A binder for this site on RuvC, a bacterial crossover junction endodeoxyribonuclease, faces a mixed chemical problem. The surface is mostly helical, with oily side chains lying beside charged ones and exposed backbone. Covering the oily parts means also accommodating polar groups that would otherwise bond to water.

Target sequence: MILGIDPGLATLGYGLLAVSPVGPEHLDHGCVLTRPSASLPQRLRTIFKQLTALCERYAVTDVAMESLYYAPSLTALGIGEARGVAILAVAGQGASFHEYSPTKVKESVSGTGGAKKRQVQEMVRLVLNLETVPSPDDAADALAIALCHARQLDLDRILRAPGTVAF

Starting minibinder, 85 residues: RKVSLRLKLFLVPADGSELVKPEDVAEVDATIDPDNKTATLTDEDGKETTFPLKDGYIEPSDGTFKPFKKLSPGYRFNFWVIRRK

This is the structural model for those sequences.
């Protein structure tokens, strides 16, 4: 089970994929919401609790996030705080943690690092055989991150495939 | 050492200039040769065509490969594994 996370204080997107013999399969997606009027400890506690519950419910083995890039803003601080709490929740569940650059996510899902948001979202829909583009945007972005990881797992297996002679 | 797979393919412009269209999607049988960095794809008619595998993508050459109408160097196949053989 792969959990993709698009962190944020007000809205944290999540996406859940099964990797099976028939390829990546959509299991769930959504958002963890916190109110800006709630205290920071309460907002972070909400994120921690809900992510812990998701990891237990779906028996998550792999967690994927985008790499954090430096952005000097109050929004970036909130993303960093939510990210830290999400990593803590994941670490408590024994899942492996994986990071991908925003460019790598776009390149993996859409075939180009210059893809527009709409193109990435449409590819998520097509690969997962969904009738509509997933919503809200944060959940669709989290599914794209999870899908990037699923593709990387397949590439890693193909490139290290059996048949290499022992040394 | 070759790996036989079934792939879901998407023919996409390498520059990201266009959305993927329904006609740019197919499921094909493939044999990946990691040592030679090639992918041999089998079309609907059983015709095999070998393409370079580069940076995790299958690079089409000029020509045809069903169901795709026309291949060009400005595109590449993005793919997901949908069955191991």
């Amino acid at each position: 089970m792969i959990l993709g996370i698009d962190p944020g204080l007000a809205t944290l997107g999540y996406g859940l994929l099964a990797v099976s013999p028939v390829g990546p399969e959509h299991l769930d997606h959504g958002c963890v919401l916190t109110r800006p009027s709630a205290s920071l400890p309460q907002r972070l506690r909400t994120i921690f609790k809900q992510l812990t519950a998701l990891c237990e419910r779906y028996a998550v083995t792999d967690v994927a996030m985008e790499s954090l890039y430096y952005a000097p803003s109050l929004t970036a601080l909130g993303i960093g705080e939510a990210r830290g709490v999400a990593i803590l929740a994941v670490a408590g569940q024994g899942a492996s943690f994986h990071e991908y650059s925003p460019t790598k996510v776009k390149e993996s899902v859409s075939g180009t690092g210059g893809a527009k948001k709409r193109q990435v979202q449409e590819m998520v829909r097509l690969v997962l055989n969904l009738e509509t583009v997933p919503s809200p945007d944060d959940a669709a972005d989290a599914l794209a991150i999870a899908l990037c990881h699923a593709r990387q797992l397949d590439l890693d297996r193909i490139l290290r495939a059996p048949g290499t002679v022992a040394f | 050492r070759k790996v036989s797979l079934r792939l879901k393919l998407f023919l996409v412009p390498a520059d990201g200039s266009e959305l993927v269209k329904p006609e740019d999607v197919a499921e094909v049988d493939a044999t990946i040769d990691p040592d030679n960095k090639t992918a041999t794809l089998t079309d609907e008619d059983g015709k095999e065509t070998t393409f370079p595998l580069k940076d995790g993508y299958i690079e089409p050459s000029d020509g045809t490969f069903k169901p795709f109408k026309k291949l060009s160097p400005g595109y590449r196949f993005n793919f997901w594994v949908i069955r191991r053989k």

Every structure and outcome here is computed, and none is measured. Each step makes replacements in the template, the best design so far, and is compared with it. Replacements are always in the binder, and the residues they contact are the target's.

## Step 1: Positions 16, 57 and 76

G16 hydrogen bonds through its backbone to target Q119, Y57 lies against E107, G111 and R151, and R76 forms a salt bridge with E107. Would G16D, Y57L and R76A hurt the binder's grip?

Result: Yes, they are predicted to weaken binding. D16 and L57 only graze the target, A76 has no steady contact, and binder A14 loses its bond to target T112. These combined losses probably explain the decline.

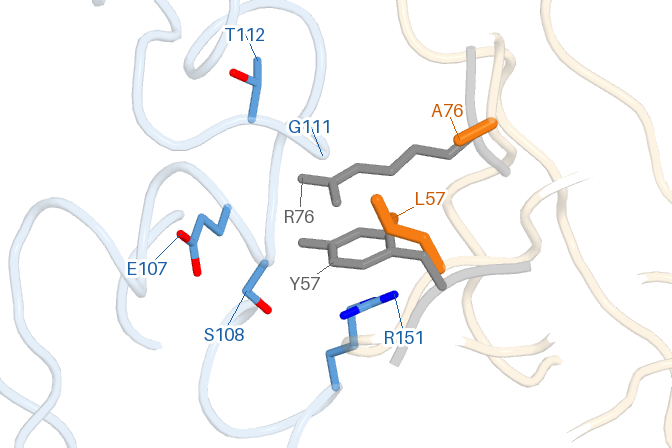
Y57L and R76A near target E107, G111 and R151, with old side chains gray, new ones orange and target residues blue. Throughout, dashed lines are the polar contacts of just the one model drawn; the text goes by what most predictions agree on, which may be fewer bonds.

## Step 2: Positions 1, 15 and 18

R1 rests on target G163, D15 brushes T112, and E18's backbone bonds to Q119. Do R1P, D15N and E18D hurt binding?

Result: No, predicted binding is essentially unchanged. P1 and N15 make only glancing contact, while D18 keeps the backbone bond, which needs no particular side chain.

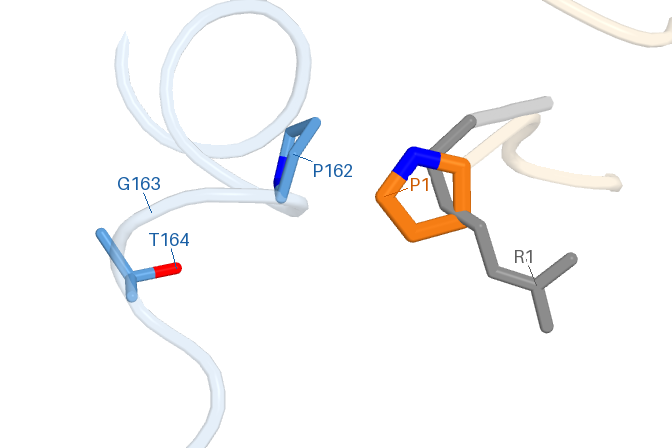
R1P beside target P162, G163 and T164.

## Step 3: Positions 20, 57 and 83

V20 touches target M123 and L126, Y57 hydrogen bonds to E107's backbone, and R83 grazes P21. What consequence do V20A, Y57F and R83I have?

Result: Essentially none for modelled binding. A20 keeps M123, and I83 reaches target V19. F57 preserves the ring's packing without the hydrogen bond, suggesting that tyrosine's hydroxyl is dispensable.

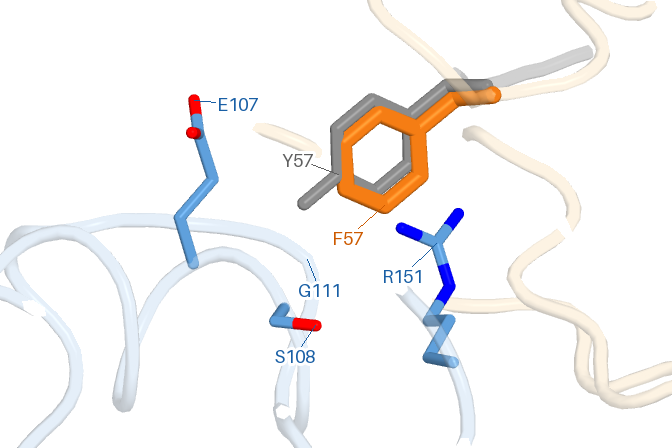
Y57F beside target E107, G111 and R151.

## Step 4: Positions 8, 12 and 78

K8 hydrogen bonds to target L126 and N129, V12 skims S110 and G111, and N78 bonds to S108, V109 and R151. Would K8V, V12S and N78E tighten or loosen the grip?

Result: Loosen it greatly, the prediction says. The complex cannot be placed with confidence, so the new contacts are unknown. Valine cannot supply lysine's side-chain hydrogen bonds, and glutamate may sit poorly near backbone oxygens, but both explanations are conjecture.

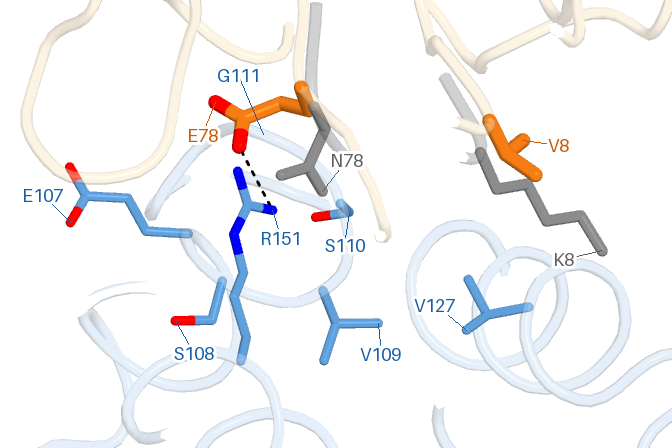
N78E and K8V with target S108, V109, V127 and R151.

## Step 5: Positions 17 and 18

S17 brushes target Q119, which also bonds to E18's backbone. Should S17R with E18Q be considered a gain-of-binding variant?

Result: No, it is predicted to be neutral. Both contacts persist despite the more positive charge, so these side chains seem to contribute little.

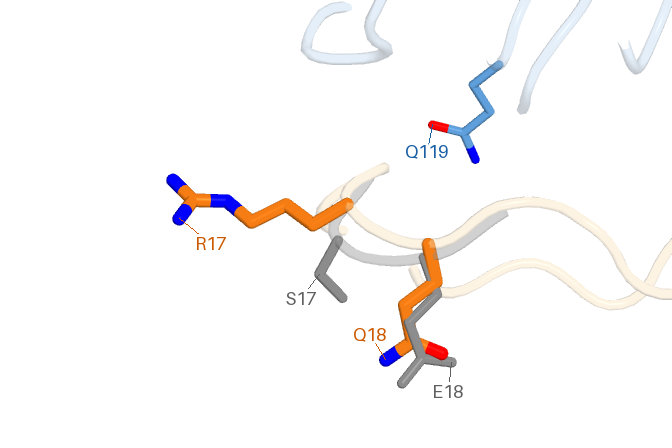
E18Q and S17R beside target Q119.

## Step 6: Positions 16, 18 and 80

G16 and E18 make backbone bonds to target Q119, while W80 nestles among P24, V109, M123, V127 and R151. Do G16Y, E18L and W80I enhance binding?

Result: No, they reduce predicted binding. Y16 gains contact with T112 and G114, but L18 loses its bond, I80 retains only V127, and binder Y57 lets go of target E107. Isoleucine is probably too small to replace tryptophan's broad ring.

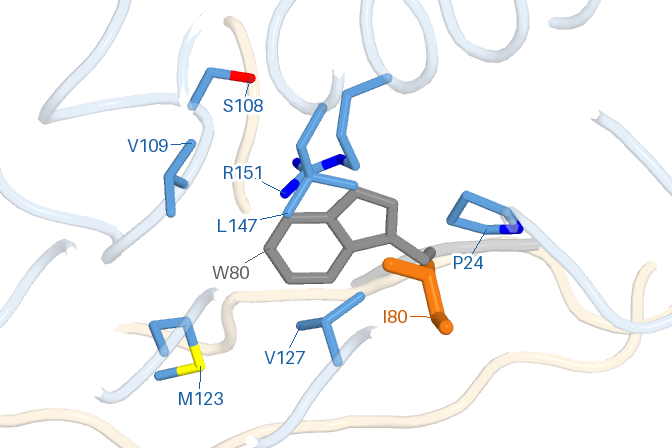
W80I among target P24, V109, M123, V127 and R151.

## Step 7: Positions 12, 20 and 80

V12 lightly touches target S110 and G111, V20 meets M123 and L126, and W80 fills the largely oily hollow around V109 and V127. Would V12N, V20L and W80I hurt the grip?

Result: Yes, the modelled grip weakens. N12 and L20 keep the old contacts, but I80 misses V109 and M123, and binder F10 slips off target L126. W80I now appears in two setbacks, making it the likely cause, though it is not tested alone.

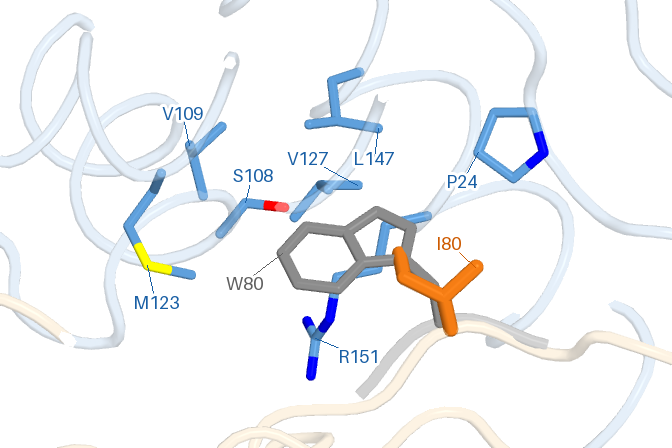
W80I with target P24, V109, M123 and V127.

## Step 8: Positions 20 and 84

V20 sits against target M123 and L126, and R84 lies near the similarly charged R157. Do V20L and R84K hurt binding?

Result: No, computed binding holds steady. L20 covers the same patch, and K84 keeps the positive charge. Leucine's acceptance here strengthens the case against W80I in step 7.

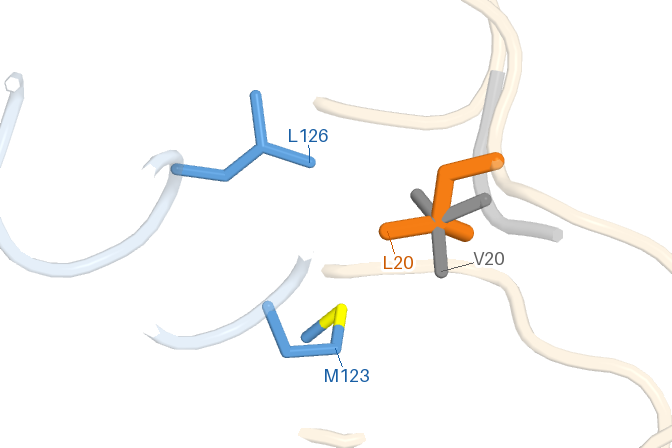
V20L against target M123 and L126.

## Step 9: Positions 10 and 18

F10 covers target M123, L126 and V127, and E18's backbone bonds to Q119. What consequence do F10Q and E18D have?

Result: Practically none is predicted. D18 merely brushes Q119. Q10 keeps M123 and hydrogen bonds to S110's backbone, perhaps compensating for the lost oily contact.

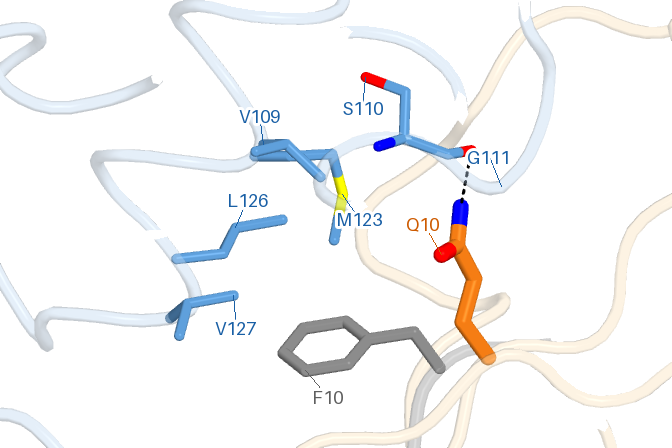
F10Q near target S110, M123, L126 and V127.

## Step 10: Positions 3, 16 and 19

V3 grazes target I158 and A161, G16 bonds to Q119, and L19 leans on R118 and Q119. Would V3I, G16A and L19A tighten or loosen the grip?

Result: Neither, according to the prediction. A19 loses steady contact, while I3 settles on I158 and A16 on T112. Small gains may balance a small loss.

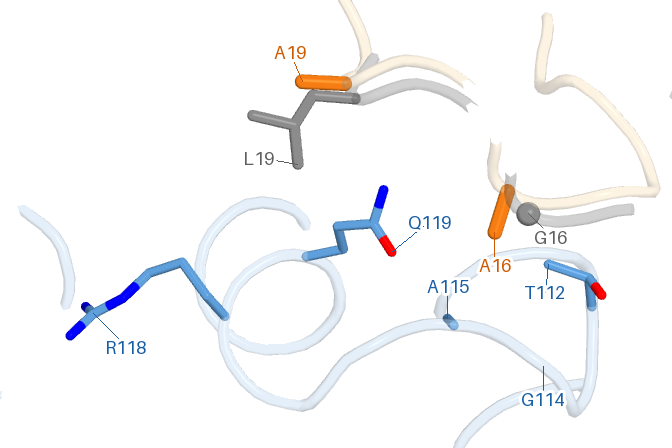
G16A and L19A near target T112, R118 and Q119.

## Step 11: Positions 10, 57 and 83

F10 lies across target M123, L126 and V127, Y57 meets E107, G111 and R151, and R83 brushes P21. Is the combination F10L, Y57K and R83Q a gain-of-binding variant?

Result: No, it loses predicted binding. The binder shifts, with L10 on S110 and M123 and Q83 still marginal. K57 forms a salt bridge with E107 but gives up the ring's packing, which may be worth more than the charge pair.

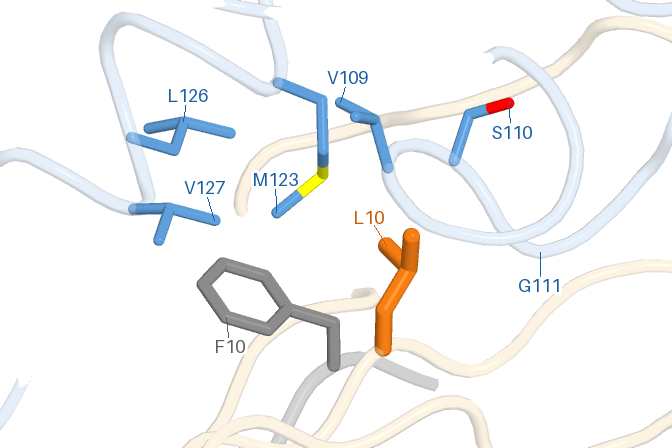
F10L near target S110, M123, L126 and V127.

## Step 12: Positions 18 and 76

E18's backbone bonds to target Q119, while R76 pairs with E107 and bonds to G111's backbone. Do E18I and R76K enhance binding?

Result: No, expected binding is about the same. I18 loses its bond, and K76 keeps only the one to G111. The E107 salt bridge seems expendable, although a new bridge from binder R84 to target D154 may offset its loss.

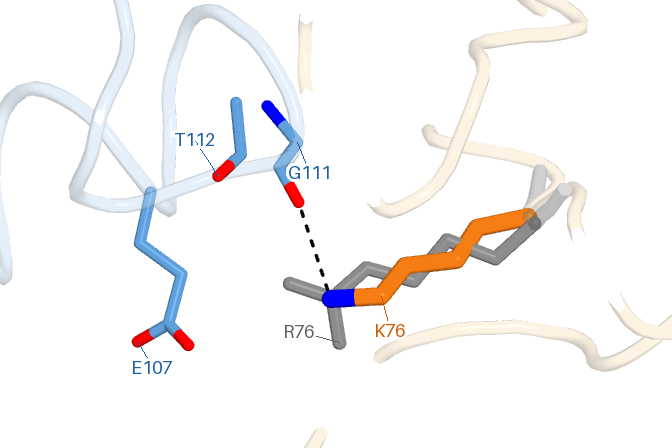
R76K beside target E107, G111 and T112.

## Step 13: Positions 57 and 78

Y57 hydrogen bonds to target E107's backbone, and N78 bonds to R151 and the backbone of S108 and V109. Would Y57F and N78L hurt the grip?

Result: No, they are predicted to improve it, and this design becomes the template. F57 rests on E107 and G111, and L78 fits against S110 and R151. Since Y57F belonged to a neutral variant in step 3, leucine is the likelier contributor. It resembles asparagine in size but has no polar group to strip of water, which may outweigh the lost bonds.

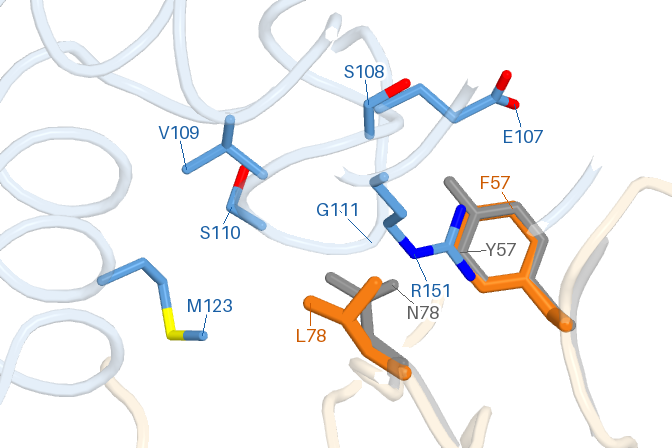
N78L and Y57F near target E107, S110, G111 and R151.

## Step 14: Positions 8, 19 and 83

In the new template, K8 bonds to target L126 and N129, L19 touches Q119, and R83 makes a backbone bond with P21. Do K8R, L19F and R83E hurt binding?

Result: No, they help predicted binding, and all three join the template. R8 adds a bond to V127's backbone, F19 spreads over R118, Q119 and E122, and E83 only grazes P21. Arginine's extra hydrogen-bond donors and phenylalanine's wider face are plausible reasons, but their effects cannot be separated.

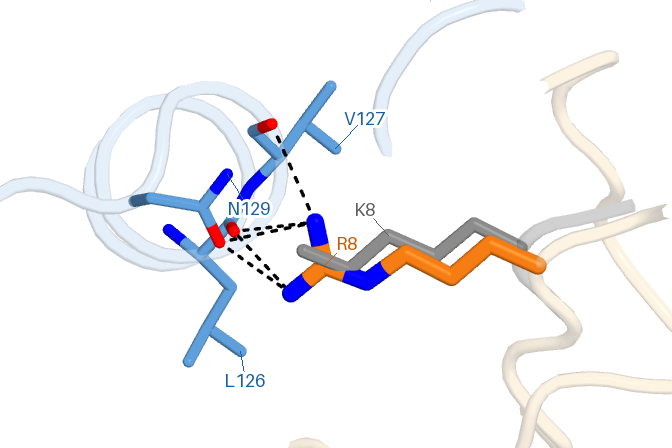
K8R beside target L126, V127 and N129.

## Step 15: Positions 53 and 82

L53 brushes target L159, and I82 skims the loop of P21, V22 and G23. What consequence do L53Y and I82Y have?

Result: Modelled binding becomes weaker. Y53 grazes L155 and I158, and Y82 presses on V22. With contact gained overall, the interface offers no clear explanation.

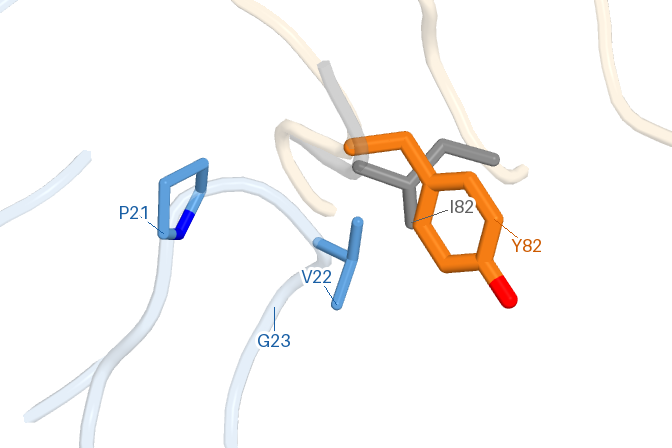
I82Y beside target P21, V22 and G23.

## Step 16: Positions 16, 57 and 78

G16 bonds to target Q119, F57 lies on E107 and G111, and L78 meets S110 and R151. Would G16E, F57M and L78F tighten or loosen the grip?

Result: Loosen it sharply, in the prediction. E16 adds a bond to T112, M57 keeps only G111, and F78 reaches S108 through G111, M123 and R151. Binder A14 and R76 lose their links to target T112 and E107, respectively. F78 may crowd its site, though losing the ring at 57 could also matter.

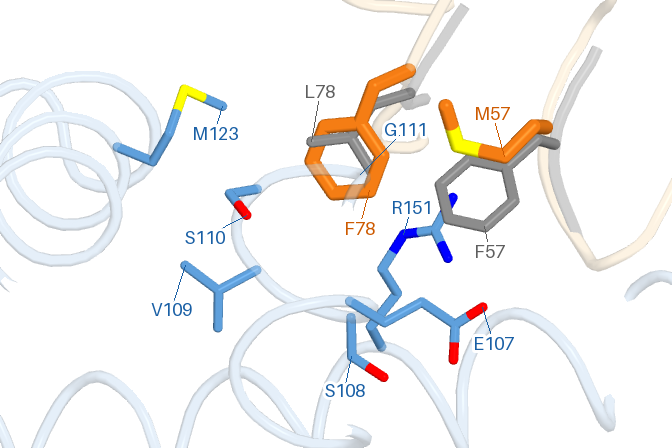
L78F and F57M near target E107, S110, M123 and R151.

## Step 17: Positions 3, 14 and 82

V3 grazes target I158, A14's backbone bonds to T112, and I82 skirts P21, V22 and G23. Should V3P with A14N and I82L count as a gain-of-binding variant?

Result: No, it is predicted to lose binding. P3 and N14 keep the old contacts, and L82 adds packing and a backbone bond with V22, so contacts do not explain the loss. Proline might disturb the binder's first strand.

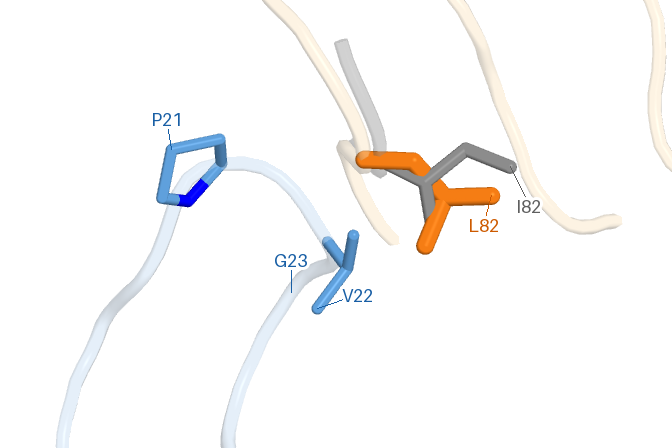
I82L beside target P21, V22 and G23.

## Step 18: Positions 13, 82 and 84

P13 brushes target T112, I82 lightly meets the loop around V22, and R84 sits near the positive R157. Do P13Q, I82M and R84D enhance binding?

Result: No, computed binding is essentially unaltered. Q13 and M82 remain marginal. D84 turns a like-charge pairing into a salt bridge, perhaps too exposed to water to add much.

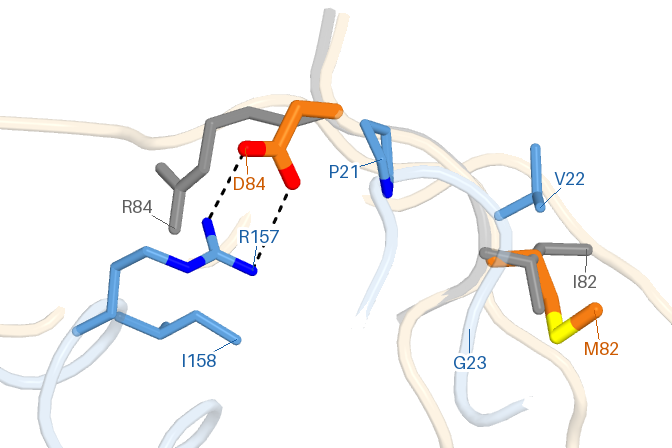
R84D and I82M near target R157, P21, V22 and G23.

## What this target wants

The best design is the template from step 14, carrying K8R, L19F, Y57F, N78L and R83E. Its interface is modelled with confidence, and it is predicted to bind far better than the start.

Final sequence: RKVSLRLRLFLVPADGSEFVKPEDVAEVDATIDPDNKTATLTDEDGKETTFPLKDGFIEPSDGTFKPFKKLSPGYRFLFWVIERK

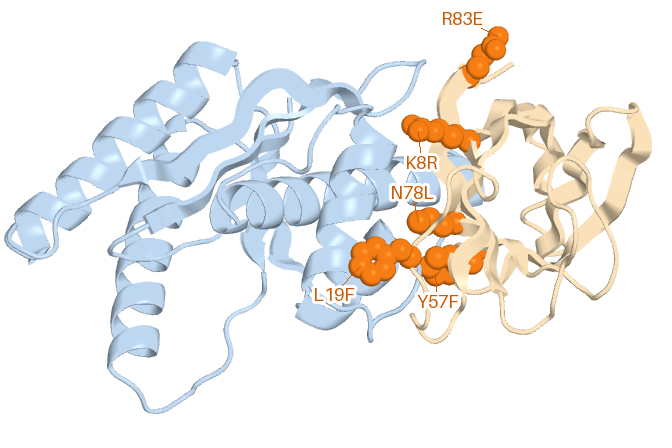
The final complex, with the target pale blue, the binder pale orange and side chains that differ from the start as orange spheres.

The predictions favor a large aromatic at binder position 80, where tryptophan meets target P24, V127, L147, A150 and R151. Beside it, they favor a medium, oily side chain at 78 and an aromatic ring at 57, with no need for a hydroxyl. Arginine at 8 suits the target backbone at L126 and V127, and phenylalanine at 19 covers R118, Q119 and E122, although these two arrive together with R83E.

Binder F10 and V20 cover the patch around target M123 but tolerate some change, as do binder positions 17, 18 and 84. The choices to avoid are a smaller residue at 80, a nonaromatic one at 57, glutamate or phenylalanine at 78, and valine at 8, each seen only alongside other replacements. Across these predictions, well-fitted packing appears more useful than added salt bridges or sheer bulk.